Side-chain chemistry at a nanobody interface with a histidine phosphotransferase

A helical surface that mixes carboxylates with exposed nonpolar side chains poses two problems for a binder. Charged groups that lose their water need new polar partners, while the nonpolar groups beside them need to be covered by something of matching shape. Such a surface, on a histidine phosphotransferase from Dyadobacter, was the site for a 116-residue nanobody. Every structure and every change in binding described here was computed by a model that predicts complexes and assesses their interfaces, and none was measured.

The target sequence, possibly one domain of the protein: MALNLNPALDLAYIDQAYGDDPVILYMIFDAFLSDSLPRWRALELALETDNKKEAASIVHGLKPSFTMAGLTGIRPRVEILERAIKDNETNDALMNMYVEINTDINVFLPILEEESARLKAM

The starting nanobody: QLQLVESGGGLVQAGGSMRLSCAASGSKILYAAGWHRQAPGKQRELVAAISGGSTNYDDSVKGRFTISRDNTKNTVYLQMNSLKVEDTAVYYCARISMTTGEADYWGQGTQVTVSS

Residues are numbered sequentially along each chain rather than by an antibody scheme. One stretch of the target contributed R41, E44, L45, E48, T49 and the loop residue D50, and another contributed N91, D92, M95, N96, Y98, V99 and N102. The nanobody met them with its CDR1 and CDR3 loops and its framework residues R69 and N71. Each candidate carried one mutation and was compared with the incumbent, the best design up to that point.

1. T99E, in CDR3, was predicted to bind far worse than the starting design. The threonine had rested against target R41 and Y98 and hydrogen-bonded to target E44. With glutamate there, the nanobody could not be placed reliably. A likely cause was that a hydroxyl able to donate to E44 had become a carboxylate that would repel it.

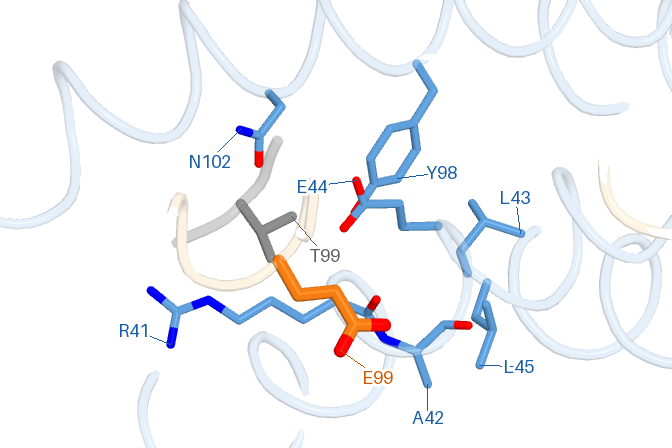
T99E is laid onto the earlier design's pose, with the old side chain gray, the new one orange, and target residues including R41, E44 and Y98 blue. Each close-up shows one of several predicted models, with close polar atoms joined by dashes; only those that persist from model to model count as bonds in the text.

2. With M98V, also in CDR3, the nanobody was predicted to bind better. Methionine had touched target V99 while its backbone hydrogen-bonded to target E44. Valine preserved these interactions and also fitted against target E44 and Y98. A compact, beta-branched side chain has less freedom to lose on binding than methionine, which may have added to the benefit of broader packing. This candidate became the incumbent.

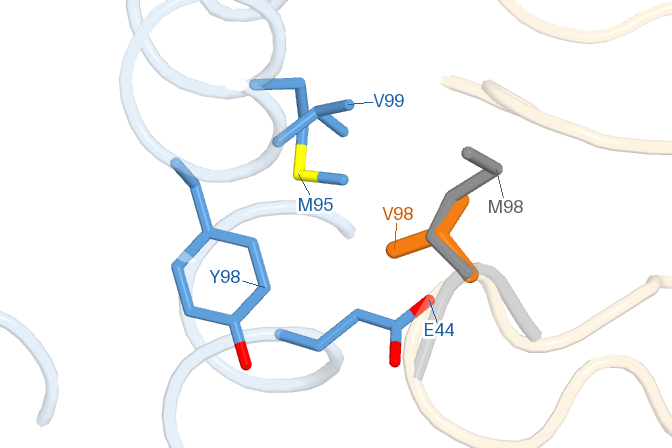
M98V is shown with target E44, M95, Y98 and V99.

3. The CDR1 mutation Y31N gave a candidate predicted to bind much worse. Tyrosine had covered target M95 and V99 and formed a hydrogen bond with target N96, serving both the nonpolar and polar parts of that helix. The asparagine variant had no dependable binding geometry. Its amide could form hydrogen bonds in principle, but probably lacked the reach and surface of the ring.

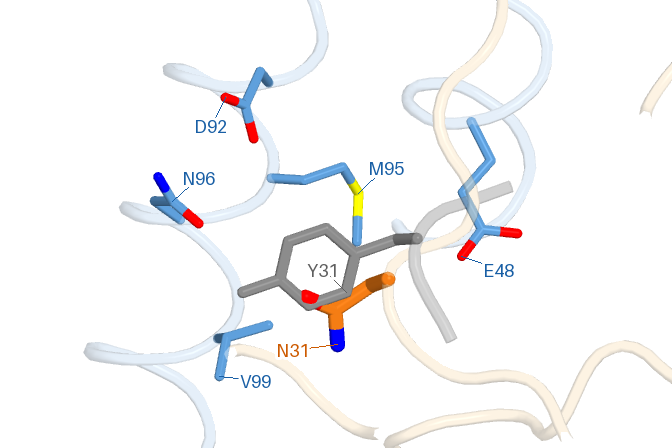
Y31N is shown with target E48, D92, M95, N96 and V99.

4. S27D, in CDR1, was predicted to make binding far worse. Serine had lain against target T49, whereas the aspartate variant yielded no trustworthy complex. Since T49 sat between target E48 and D50, the mutation plausibly brought negative charge too close to an already acidic patch.

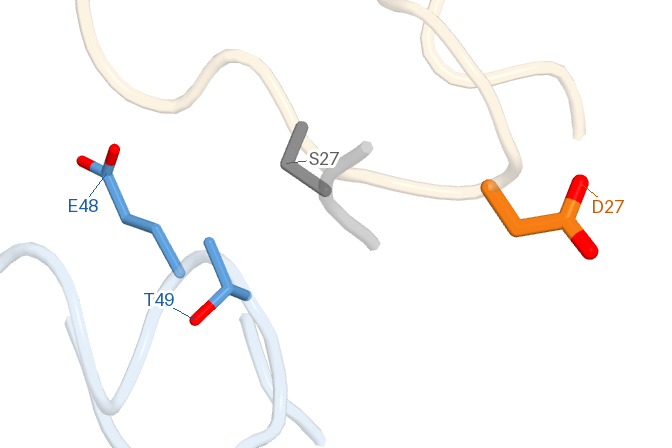
S27D is laid onto the earlier design's pose beside target E48 and T49.

5. The candidate carrying A32L in CDR1 was predicted to bind worse. Neither alanine nor leucine made a persistent contact with the target, yet binder V98 lost its packing against target Y98. The larger side chain may have shifted the neighboring CDR3 loop, an indirect route by which a residue off the interface can matter.

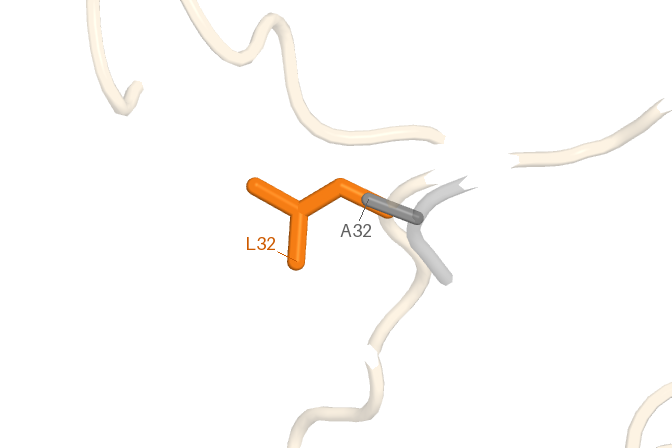
A32L is shown with no target residue close enough to be drawn.

6. For T99R, predicted binding was far worse. In the incumbent, threonine had contacted target R41 and Y98 and engaged target E44 through both backbone and side chain. No reliable arrangement emerged with arginine. Although a positive charge might seem suited to E44, this long side chain would also have been near target R41. Taken with T99E, the result suggested a need for a small hydroxyl-bearing residue over a long one of either charge.

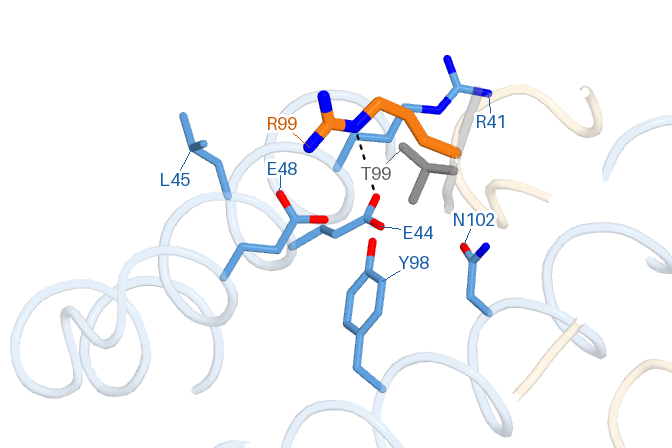
T99R is shown with target residues including R41, E44, E48 and Y98.

7. I96L, in CDR3, left predicted binding about the same. Isoleucine and leucine each only grazed target E44, so exchanging the isomers altered little at the interface. Binder V98 picked up a contact with target M95, but this brought no clear advantage, and isoleucine was retained.

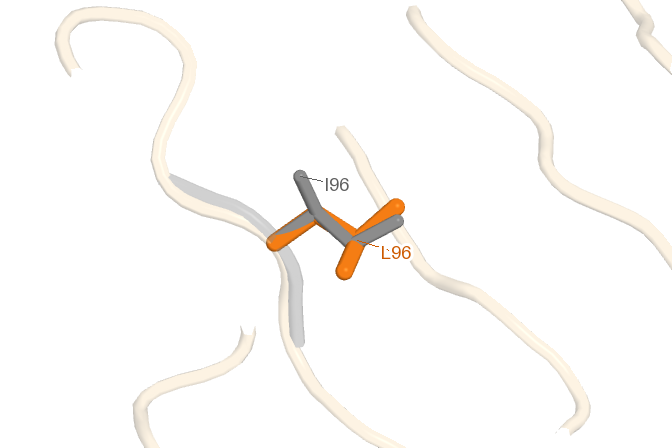
I96L is shown without target residues, none being near enough to draw.

8. A nanobody with G26D in CDR1 was predicted to bind worse. Glycine had brushed target T49, aspartate made no lasting contact, and the adjacent binder S27 lost its packing on T49. Glycine permits backbone conformations that other residues resist, so the loop may have changed shape. The added charge near an acidic surface could also have contributed.

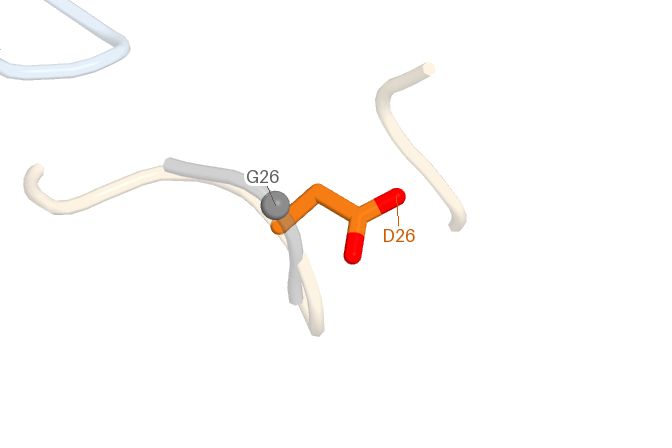
G26D is shown with no target residue within drawing range.

9. Y31V was predicted to bind far worse. The tyrosine's contacts with target M95, N96 and V99 gave way to a complex too uncertain to interpret. Valine was nonpolar, but it was short and had no hydroxyl, which suggested that hydrophobic character alone was insufficient here.

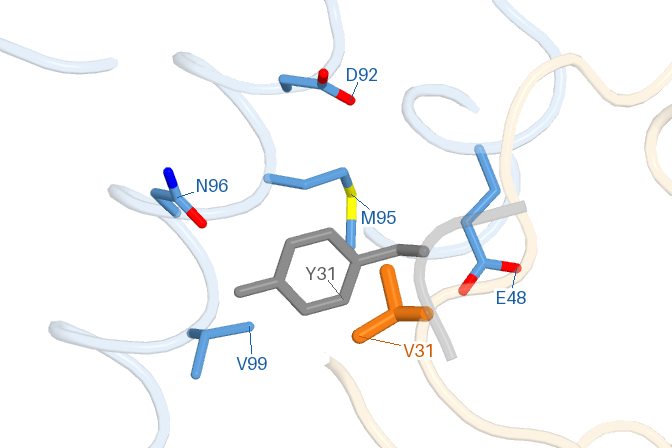
Y31V is shown with target E48, D92, M95, N96 and V99.

10. Better binding was predicted for S27V. Where serine had touched target T49, valine leaned on target E48, and binder Y31 gained packing against target N96. Glutamate has nonpolar methylene groups beneath its charged tip, and valine may have used these without the repulsion that aspartate would face. The new incumbent carried S27V together with M98V.

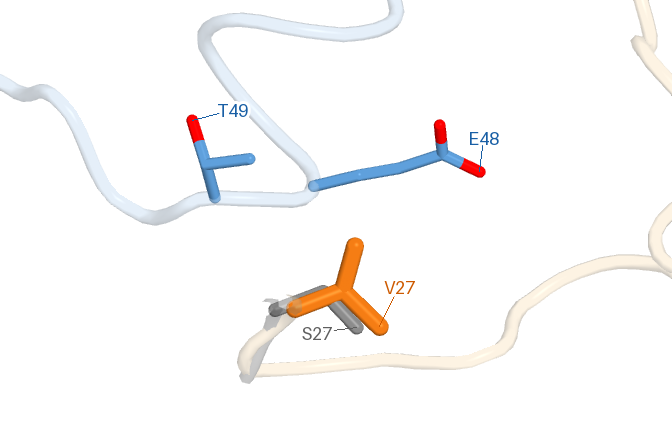
S27V is shown beside target E48 and T49.

11. Introducing I29R into CDR1 made predicted binding worse. Isoleucine had nestled against target E48, N91 and D92, with a hydrogen bond between its backbone and that of E48. Arginine exchanged all this for a salt bridge to target D92, while binder R69 and N71 lost their own bonds to that aspartate. Binder Y31 gained a backbone hydrogen bond to target E48 but lost its packing on target N96. The new ion pair apparently displaced more than it supplied.

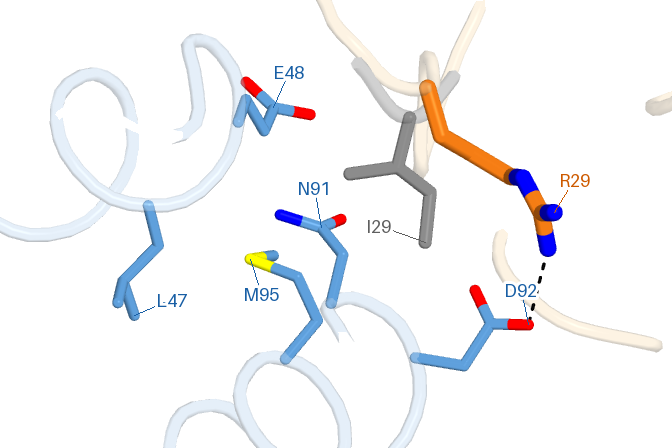
I29R is shown with target L47, E48, N91, D92 and M95.

12. The Y31L candidate was predicted to bind much worse. Leucine contacted target E44, E48, M95 and Y98 and made a backbone hydrogen bond to E48, but the tyrosine's interactions with target N96 and V99 were gone. Elsewhere, binder I29 and R69 came against target M95, binder V98 gained a backbone hydrogen bond to target N102, and R69 lost its salt bridge to target D92. These scattered changes suggested a shifted interface whose new contacts did not repay the losses.

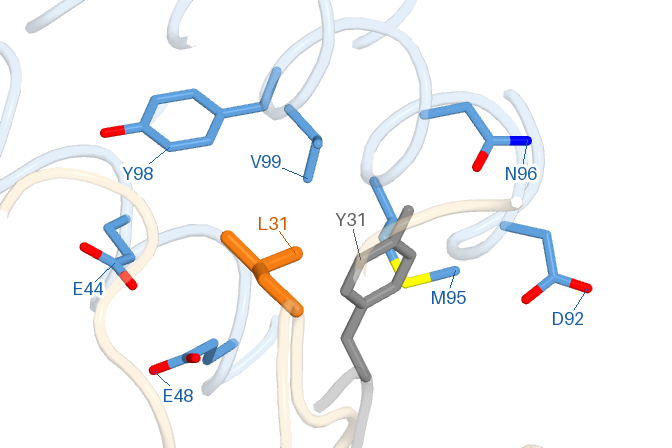
Y31L is shown with target residues including E44, E48, M95, N96, Y98 and V99.

13. With R95H in CDR3, predicted binding was essentially unchanged. Arginine had formed salt bridges with target E44 and E48, whereas histidine hydrogen-bonded only to E48. Meanwhile binder V98 gained packing on target M95 and a backbone hydrogen bond to target N102, and binder T99 gained a backbone hydrogen bond to target E44. These gains may have offset the lost ion pairs. The incumbent kept its arginine.

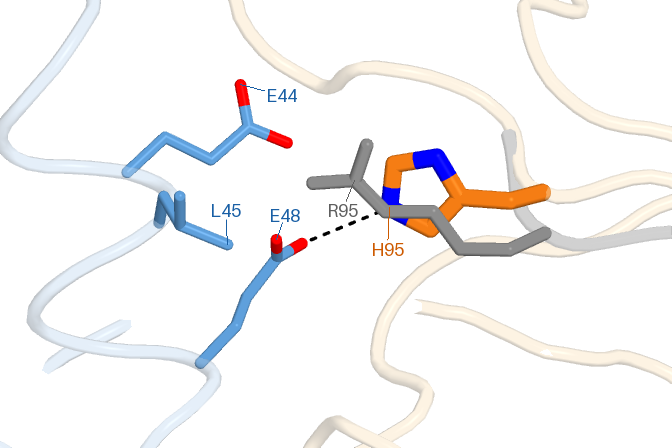
R95H is shown with target E44, L45 and E48.

14. Y31V, now made in the incumbent carrying V27, was again predicted to bind far worse. Tyrosine had packed against target M95, N96 and V99 and hydrogen-bonded to N96, and the valine variant could not be positioned with confidence. The improvement at binder position 27 had evidently not made the ring dispensable.

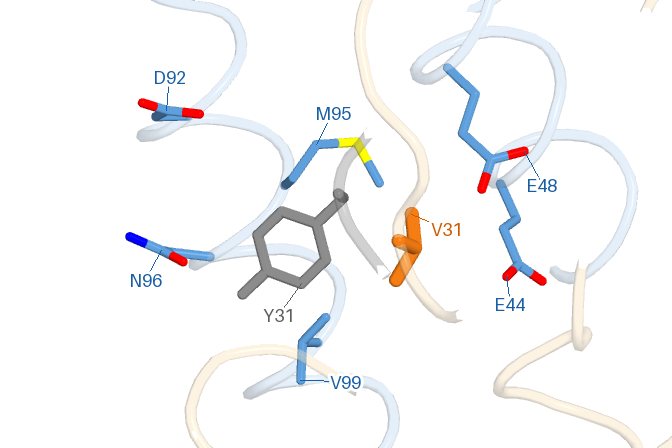
Y31V is shown with target E44, E48, D92, M95, N96 and V99.

15. Much worse binding was predicted for V98L. Leucine kept valine's packing against target E44, Y98 and V99 and its backbone hydrogen bond to E44, and added another to target N102. The losses lay elsewhere, since binder T99 gave up its hydrogen bond to target E44 and binder Y31 its packing on target N96. Leucine and methionine were both longer than valine and both fared worse, so a short side chain probably let the surrounding residues seat more closely.

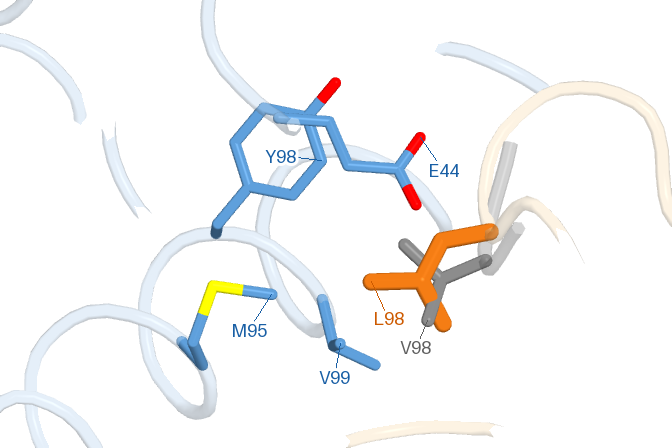
V98L is shown with target E44, M95, Y98 and V99.

16. V27H was predicted to bind better. Histidine lay against target T49 in place of valine's contact with target E48, and binder T99 gained packing on target E44. Serine had also reached T49, so that contact alone did not explain the gain. The imidazole may have offered a broader surface, polar but without negative charge. H27 joined V98 in the incumbent.

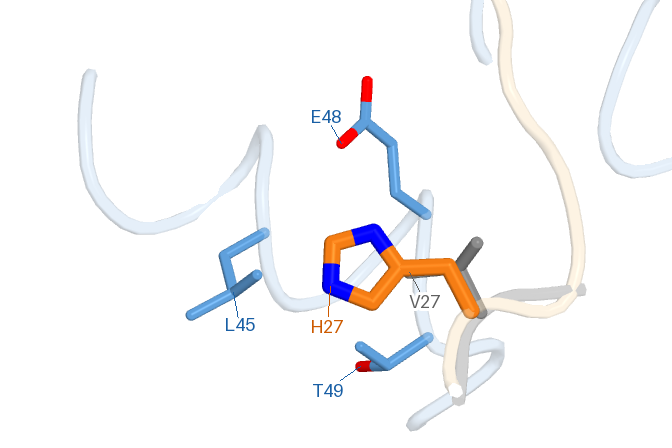
V27H is shown with target L45, E48 and T49.

17. The CDR3 mutation S97N produced a candidate predicted to bind far worse. Serine had hydrogen-bonded to target E44, whereas asparagine made only glancing contact, and binder T99 lost its packing on the same glutamate. Both side chains could donate hydrogen bonds, but the longer amide presumably could not adopt the required geometry.

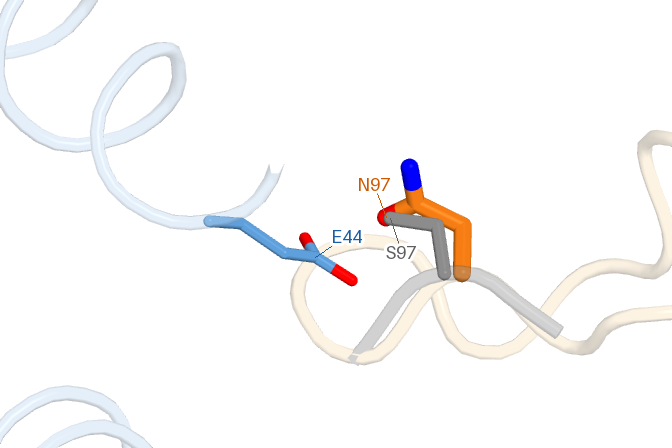
S97N is shown beside target E44.

18. With Y31E, the nanobody was predicted to bind far worse. No credible complex replaced the one in which tyrosine had spanned target M95, N96 and V99. Glutamate removed the ring and would have put a charge beside nonpolar side chains and target D92, probably an unfavorable setting for it.

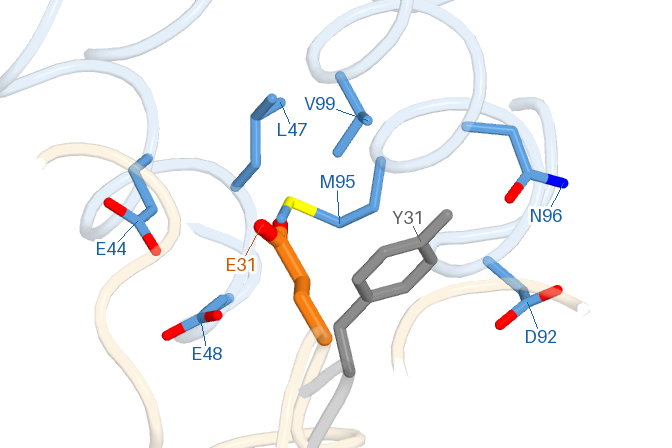
Y31E is laid onto the earlier design's pose with target residues including D92, M95, N96 and V99.

The best design overall was candidate 16, which differed from the start by S27H and M98V. It was predicted to bind far better than the starting nanobody, although confidence in its modelled interface was only moderate.

Its sequence: QLQLVESGGGLVQAGGSMRLSCAASGHKILYAAGWHRQAPGKQRELVAAISGGSTNYDDSVKGRFTISRDNTKNTVYLQMNSLKVEDTAVYYCARISVTTGEADYWGQGTQVTVSS

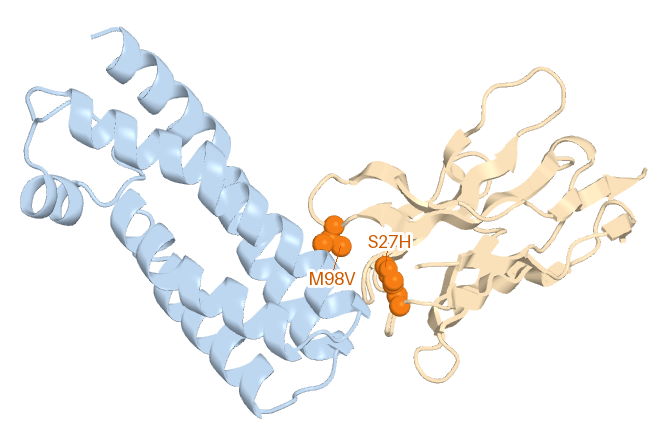
The whole final complex is shown with the target pale blue, the binder pale orange, and the side chains that differ from the start as orange spheres.

In CDR3, the predictions favored small side chains gathered around target E44: hydroxyls at binder positions 97 and 99, with a compact valine between them reaching target Y98 and V99. Binder position 95 accepted either arginine or histidine as a partner for target E48. In CDR1, they favored tyrosine at 31 across target M95, N96 and V99, although no other aromatic residue was tried. They also favored isoleucine over arginine at 29, and histidine ahead of valine and serine at 27. The backbones of binder K28 and I29 held target E48, while framework R69 and N71 paired with target D92.

The predictions disfavored acidic residues at binder positions 26, 27, 31 and 99, longer side chains at 32 and 97 to 99, and a new positive charge competing for target D92. The surface they preferred answered the target's carboxylates with well-placed hydrogen-bond donors and covered its nonpolar patch with a tyrosine ring and a short branched side chain.